Interviewer: The target is an Asp23/Gls24 family envelope stress response protein from Chloroflexota: MNTVNNHTAIGKPAGRVLIAPRAIASIAAAAALQTDGVAGLTDPQGPPFVLPPGEARRGVDVHVHQNDLAVDVHLIVQTGRSIADVARAAQSAVRAALSFTLDLPEPTVNIRVQGVGGR

The starting design is a 92-residue minibinder: DEEEARKILKRIKEISKRLEEKAKNPPFSFAQGIESPSKEFPFEFPEVDLSDKENAEDLFELVRLIMKLAKLVRKSGGKELEKVIEEAKEEE

A model of the two together, with the target as the first chain:
Amino acid sequence: MNTVNNHTAIGKPAGRVLIAPRAIASIAAAAALQTDGVAGLTDPQGPPFVLPPGEARRGVDVHVHQNDLAVDVHLIVQTGRSIADVARAAQSAVRAALSFTLDLPEPTVNIRVQGVGGR
Amino acid sequence: DEEEARKILKRIKEISKRLEEKAKNPPFSFAQGIESPSKEFPFEFPEVDLSDKENAEDLFELVRLIMKLAKLVRKSGGKELEKVIEEAKEEE
């Protein structure tokens, strides 16, 4: 089980930035929301409603284990879109955003499609 | 170096101000979290509409600049950049 504190240390000891898991979740949420075919994110602990855009990070679970970062992104896919294609695109977009912004070699990104929206 | 750090800090302030104007929750300031290069500082983003492409791009750039600044602090040993960071705080 990942730690429950609000901060994850990234970088070397001196001059390091402590990035809160919520900030990591925001990066992932933003990347997922920019992916074509994603209707929105949803809270895995609640009904499969699309979260308000300002609360989209609640659809992302962040797990940090030593130097490994893994995120679970809970999506609602647009009606009429291929779930597999959208999930794959979202996974790629989230992985790229986390790698680029956090300078991490290969974060693990899991896409969990919780429903289809716009029906 | 010192010149690059000043440019990065200025850009961080610009992006932070833009996001704070859009946020619904209390704003944060990068400068409040940097009192010393060796200190850990929490960094949280304002809660903004992440489906907005401009907000998403601002978020990505902000994180990238903070990470770049942290690398410069490590490279310089921290003391020269402390002066630049203090000057940026005074301009607020």

How does it sit?

Designer: Its third helix sets Phe60 and Val63 against target Ile27 and Thr101. The preceding loop lays Phe45 on target Ala23 and Ile27, and Leu50 on target Ser26 and Ala30. Salt bridges flank these contacts. All structures and binding outcomes here are computed estimates, not measurements.

Interviewer: What happens with Glu40Leu, Phe45Arg, Ile66Glu and Arg74Pro?

Designer: Predicted affinity is lower, so the start remains the incumbent, our best design so far. The binder shifts, losing Glu40's salt bridge to target Arg16 and Arg74's contact with target Ala14 and Gly15. Arg45 only grazes target Ala23. Charge probably suits that nonpolar patch poorly, and proline may disturb the helix.

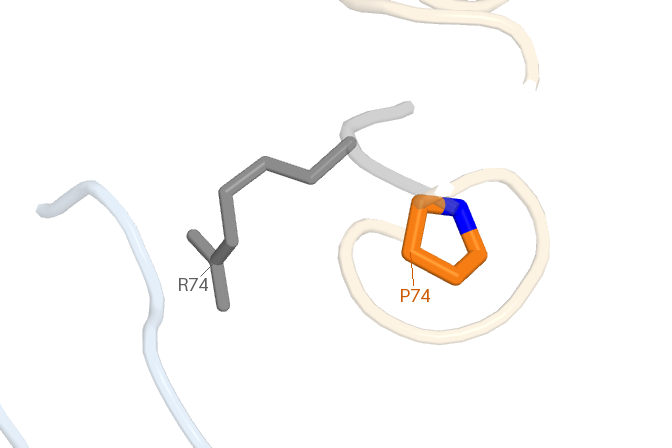
Arg74Pro, with no target residue near enough to draw; close-ups show old side chains gray, new ones orange and target residues blue. Dashes in these pictures mark polar contacts in a single prediction; the text goes by what most predictions agree on, which may be fewer bonds.

Interviewer: And Ser38Asn, Leu50Asn, Val63Trp and Lys71Arg?

Designer: This variant is predicted to bind far more weakly and is dropped. It has no reliable placement, so I can only infer that tryptophan crowds target Ile27 and Thr101, or that asparagine cannot replace Leu50's nonpolar packing.

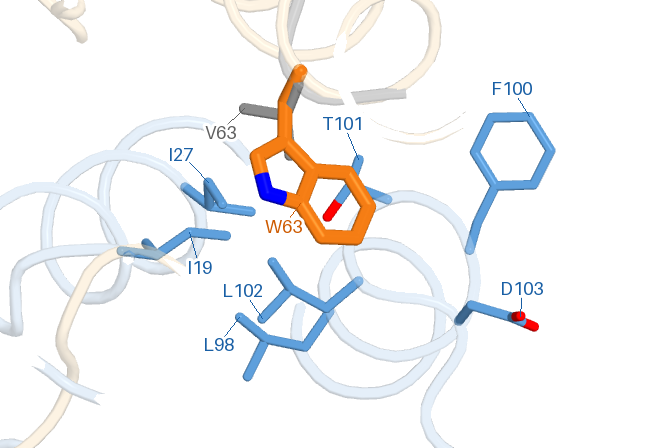
Val63Trp beside target Ile27, Thr101 and Leu102.

Interviewer: What about Val63Ala with Arg64Val?

Designer: The predicted effect is positive, making this the incumbent. Ala63 still meets target Ile27 and Thr101, while Val64 keeps target Phe100 and adds Thr101. Binder Phe43 gains a backbone hydrogen bond to target Ala20. Smaller side chains may let the binder settle closer.

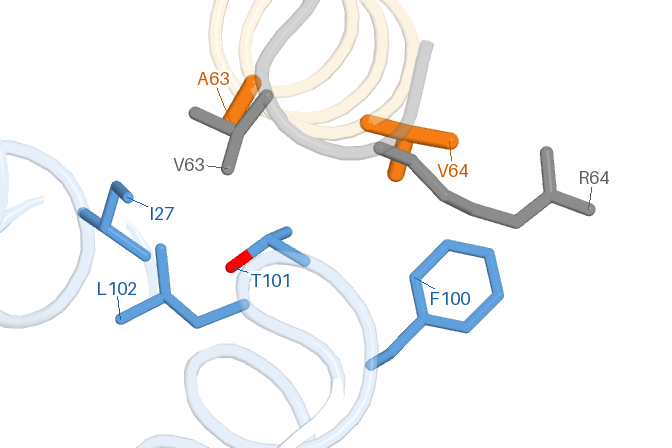
Val63Ala and Arg64Val with target Ile27, Phe100 and Thr101.

Interviewer: Pro37Ile and Ser38Leu?

Designer: They are expected to help, and both are kept. Neither original residue in the binder's second helix held a steady contact. Ile37 now reaches target Val17, plausibly extending the hydrophobic interface, while Leu38 stays off the target.

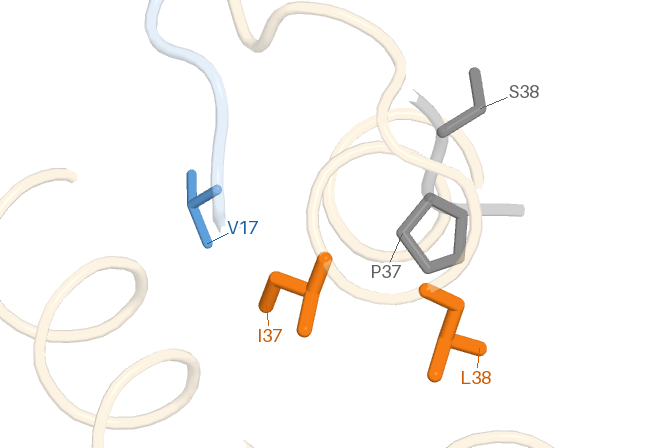
Pro37Ile and Ser38Leu with target Val17.

Interviewer: How do Glu40Gly and Arg74Glu fare?

Designer: Predicted affinity is about the same, so the incumbent stays. Glu40's faint contacts disappear, as does the packing of binder Arg74 on target Arg16 and binder Leu59 on target Ile27. Those contacts may contribute little here.

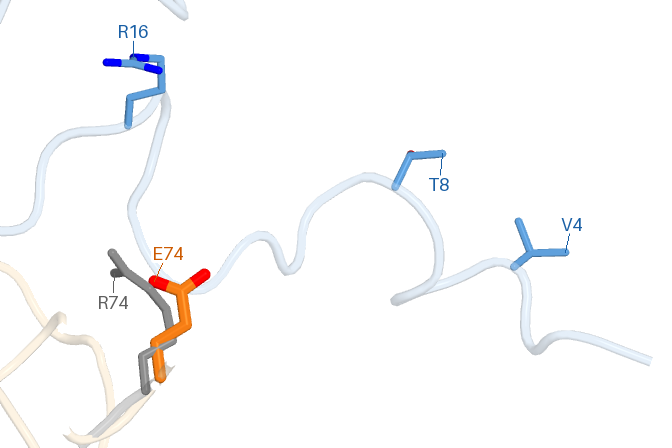
Arg74Glu with target Val4, Thr8 and Arg16.

Interviewer: Pro27Asp with Phe45Leu?

Designer: The pair is predicted to stabilize the complex and carries forward. Binder Asp27 forms a salt bridge to target Arg22, where proline had no lasting contact. Leu45 keeps phenylalanine's partners, target Ala23 and Ile27. The binder's loop gains packing while its third helix loses some, so either mutation could be responsible.

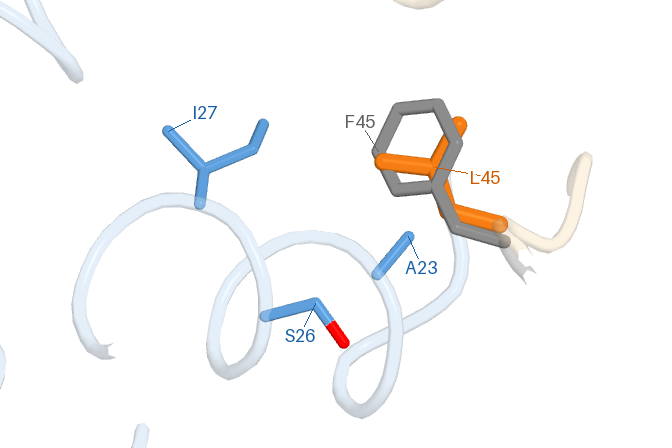
Phe45Leu with target Ala23, Ser26 and Ile27.

Interviewer: What of Lys24Arg, Pro42Ala, Phe60Asp and Arg74Val?

Designer: They are expected to hurt badly and are discarded. No dependable complex emerges. Binder Phe60 had nestled among target Ile27, Ala30, Ala31, Ala97 and Thr101, where burying a carboxylate is probably costly. The contacts of binder Pro42 and Arg74 may be missed too.

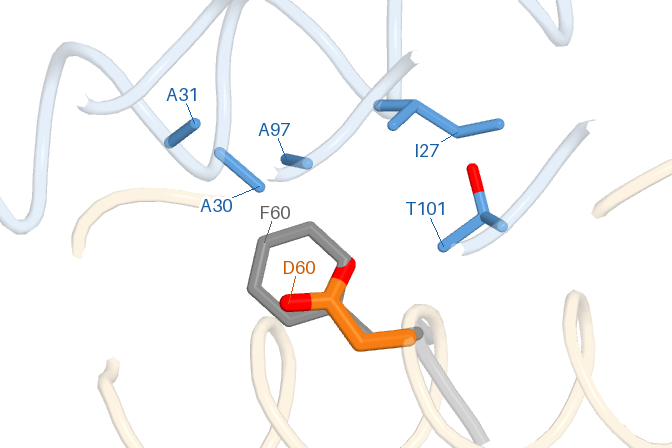
Phe60Asp among target Ile27, Ala30, Ala31, Ala97 and Thr101.

Interviewer: And Phe60Tyr with Val64Asp?

Designer: The predicted effect is negative, and the incumbent holds. Tyr60 keeps the ring's contacts and adds a hydrogen bond to the backbone of target Ala31. However, Asp64 loses target Thr101, and binder Asp27 loses its salt bridge. The new bond may not repay the cost of stripping water from polar groups.

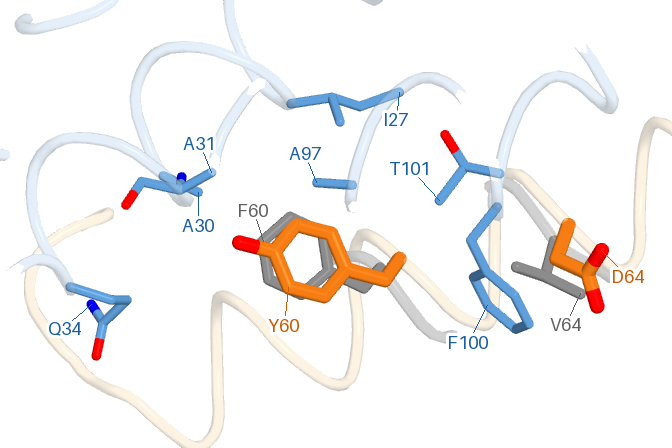
Phe60Tyr and Val64Asp with target Ala31, Phe100 and Thr101.

Interviewer: Pro42Val and Leu50Lys?

Designer: Predicted affinity is much lower, so neither is kept. Binder Leu50 had covered target Ser26, Ala29 and Ala30, a surface with no acidic partner for lysine. That mismatch is plausible, but the variant's placement is too uncertain to confirm it.

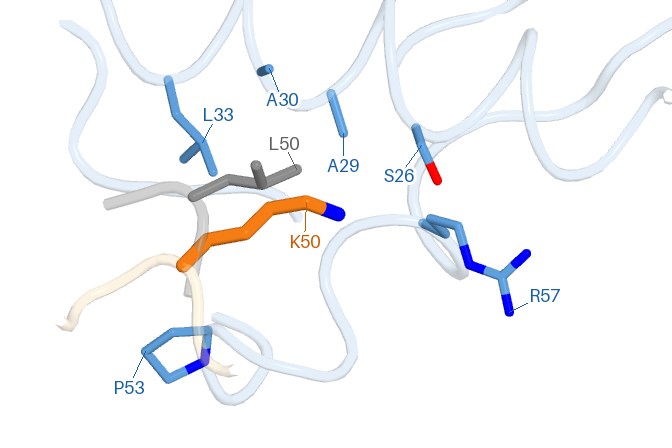
Leu50Lys with target Ser26, Ala29, Ala30 and Leu33.

Interviewer: What do Glu40Tyr and Met67Glu do?

Designer: They are predicted to destabilize the complex severely and are set aside. The new contacts are unclear. Glu40 had only brushed target Leu18, whereas Met67 lay against target Val17 and Leu102, so I suspect the charge placed beside those hydrophobic residues.

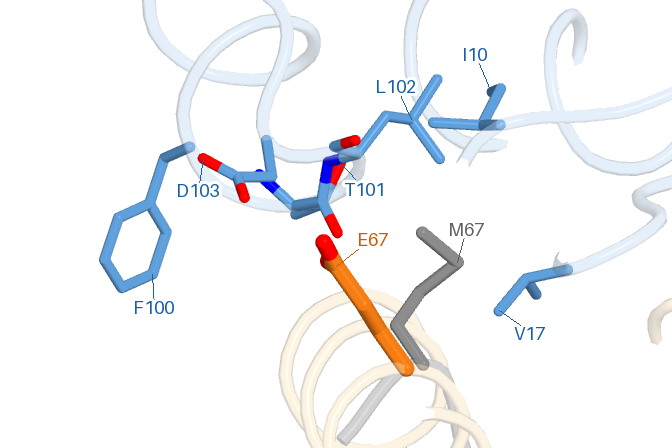
Met67Glu with target Val17, Leu102 and Asp103.

Interviewer: Leu45Ile with Leu50Glu?

Designer: The predicted effect is strongly negative, leaving the incumbent in place. No trustworthy arrangement appears. As with asparagine and lysine, a polar replacement for binder Leu50 seems poorly tolerated, although each came with other mutations.

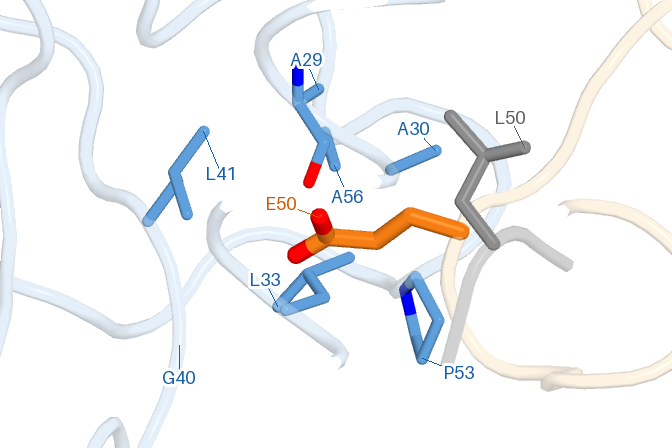
Leu50Glu with target Ala29, Ala30 and Leu33.

Interviewer: How about Gln32Leu, Leu45Phe, Ala63Val and Val64Arg?

Designer: This variant is predicted to bind more weakly and is not adopted. Phe45 adds target Ser26, and Val63 presses more fully on target Ile27 and Thr101, while Arg64 leaves Thr101. Binder Asp27 loses its salt bridge, and binder Pro42 loses target Leu18 and Ile19. The restored bulk may displace the loop.

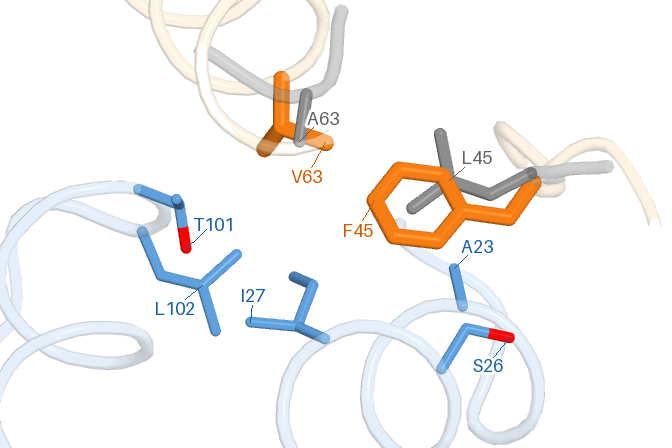
Leu45Phe and Ala63Val with target Ala23, Ser26, Ile27 and Thr101.

Interviewer: Gly33Val, Val64Arg, Ala70Ile and Arg74Glu?

Designer: Predicted affinity is higher, and this becomes the incumbent. Glu74 forms a salt bridge with target Arg16, replacing a hydrogen bond to that residue's backbone. Ile70 trades packing on target Val17 for light touches on Arg16 and Leu18. Arg64 keeps target Phe100, Val33 has no steady contact, and binder Asp27's bridge goes. The new charge pair may help, but Arg74Glu formed none in the earlier neutral variant, so context seems to matter.

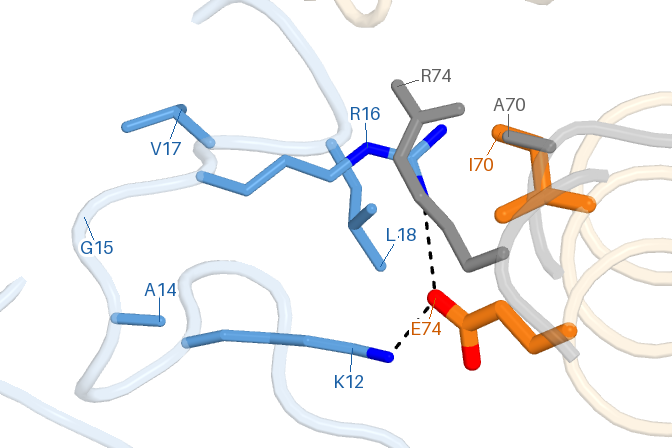
Arg74Glu and Ala70Ile with target Arg16, Val17 and Leu18.

Interviewer: Ser16Ala with Phe41Glu?

Designer: The predicted effect is roughly neutral, and neither is retained. Binder position 16 stays off the interface, and Glu41 skims target Val17 and Leu18 just as phenylalanine did.

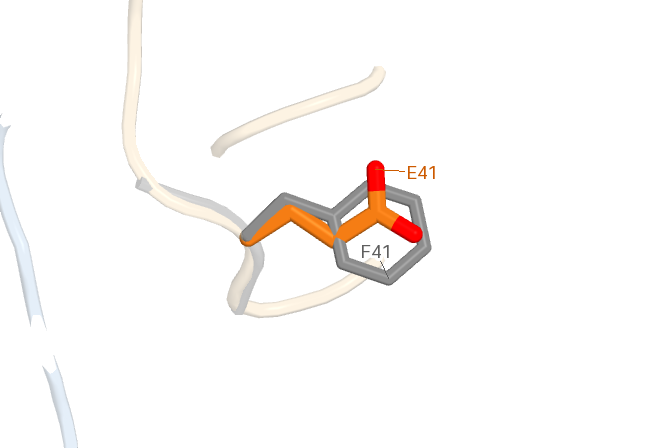
Phe41Glu, with no target residue near enough to draw.

Interviewer: Phe43Tyr and Leu50Ile?

Designer: These are expected to hurt, so the incumbent stands. Tyr43 preserves phenylalanine's contacts. Ile50 moves from target Ser26 toward Ala29, Leu33 and Ala56, losing the backbone hydrogen bond to target Pro53. Despite contacts gained elsewhere, branching near the backbone may fit this spot less well.

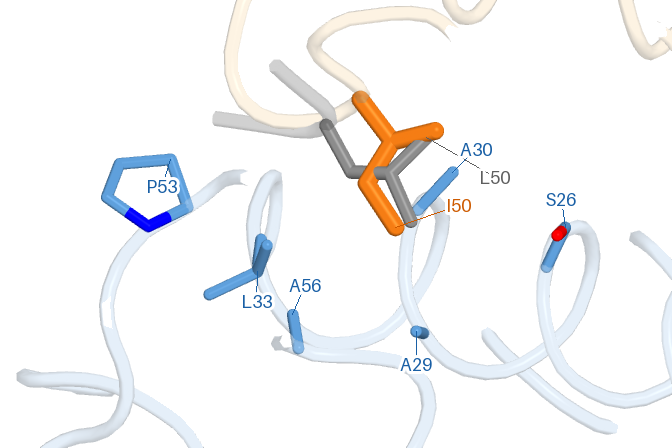
Leu50Ile with target Ser26, Ala30, Leu33 and Pro53.

Interviewer: And Glu40Gly with Phe41Glu?

Designer: Predicted affinity hardly changes, and the incumbent remains. Binder position 40 loosens its contact with target Arg16, and Glu41 merely brushes target Leu18. Both original side chains appear dispensable here.

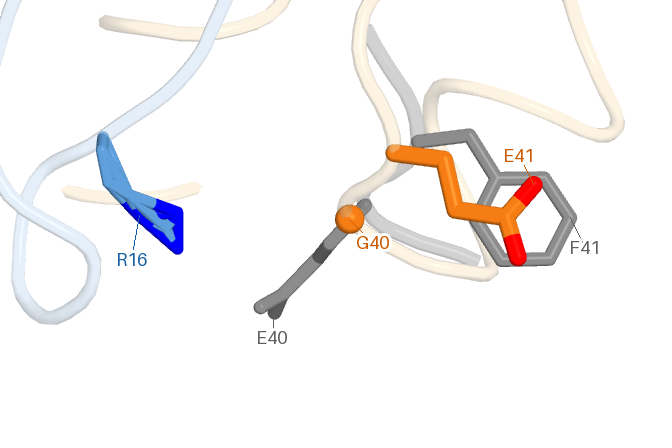
Glu40Gly and Phe41Glu with target Arg16.

Interviewer: Which design comes out best?

Designer: The one carrying Pro27Asp, Gly33Val, Pro37Ile, Ser38Leu, Phe45Leu, Val63Ala, Ala70Ile and Arg74Glu, with Arg64 restored. It is predicted to bind far more tightly than the start, through a confidently modelled interface: DEEEARKILKRIKEISKRLEEKAKNPDFSFAQVIESILKEFPFELPEVDLSDKENAEDLFELARLIMKLIKLVEKSGGKELEKVIEEAKEEE

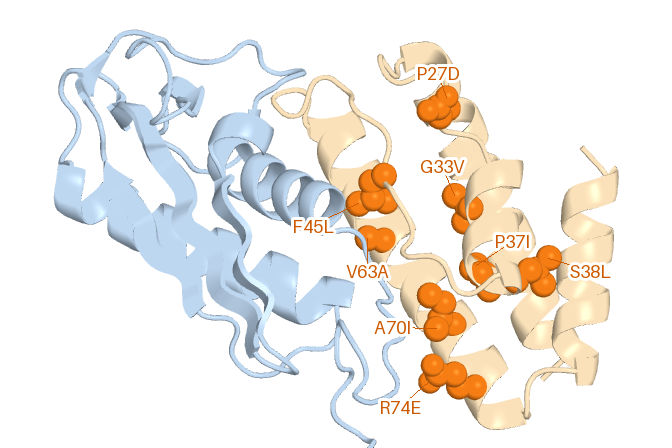
The final complex, with the target pale blue, the binder pale orange and side chains changed from the start as orange spheres.

Interviewer: So what does this target want from a binder?

Designer: The predictions favor a snug nonpolar core: binder Phe60 against target Ile27, Ala30 and Ala31, Leu50 over target Ser26 and Ala30, and Met67 on target Leu102. They lean toward modest bulk beside target Ile27, as in binder Leu45 and Ala63. Binder Phe43 adds backbone pairing with target Leu18 and Ala20.

Around the rim, they favor complementary charges: binder Glu44, Glu47 and Glu74 facing target Arg22, Arg57 and Arg16, and binder Lys71 facing target Asp103. Binder positions 40 and 41 look permissive. The choices to avoid appear to be charge at binder positions 45, 50, 60 or 67 and a large side chain at 63, though these are inferences from mutations made in groups.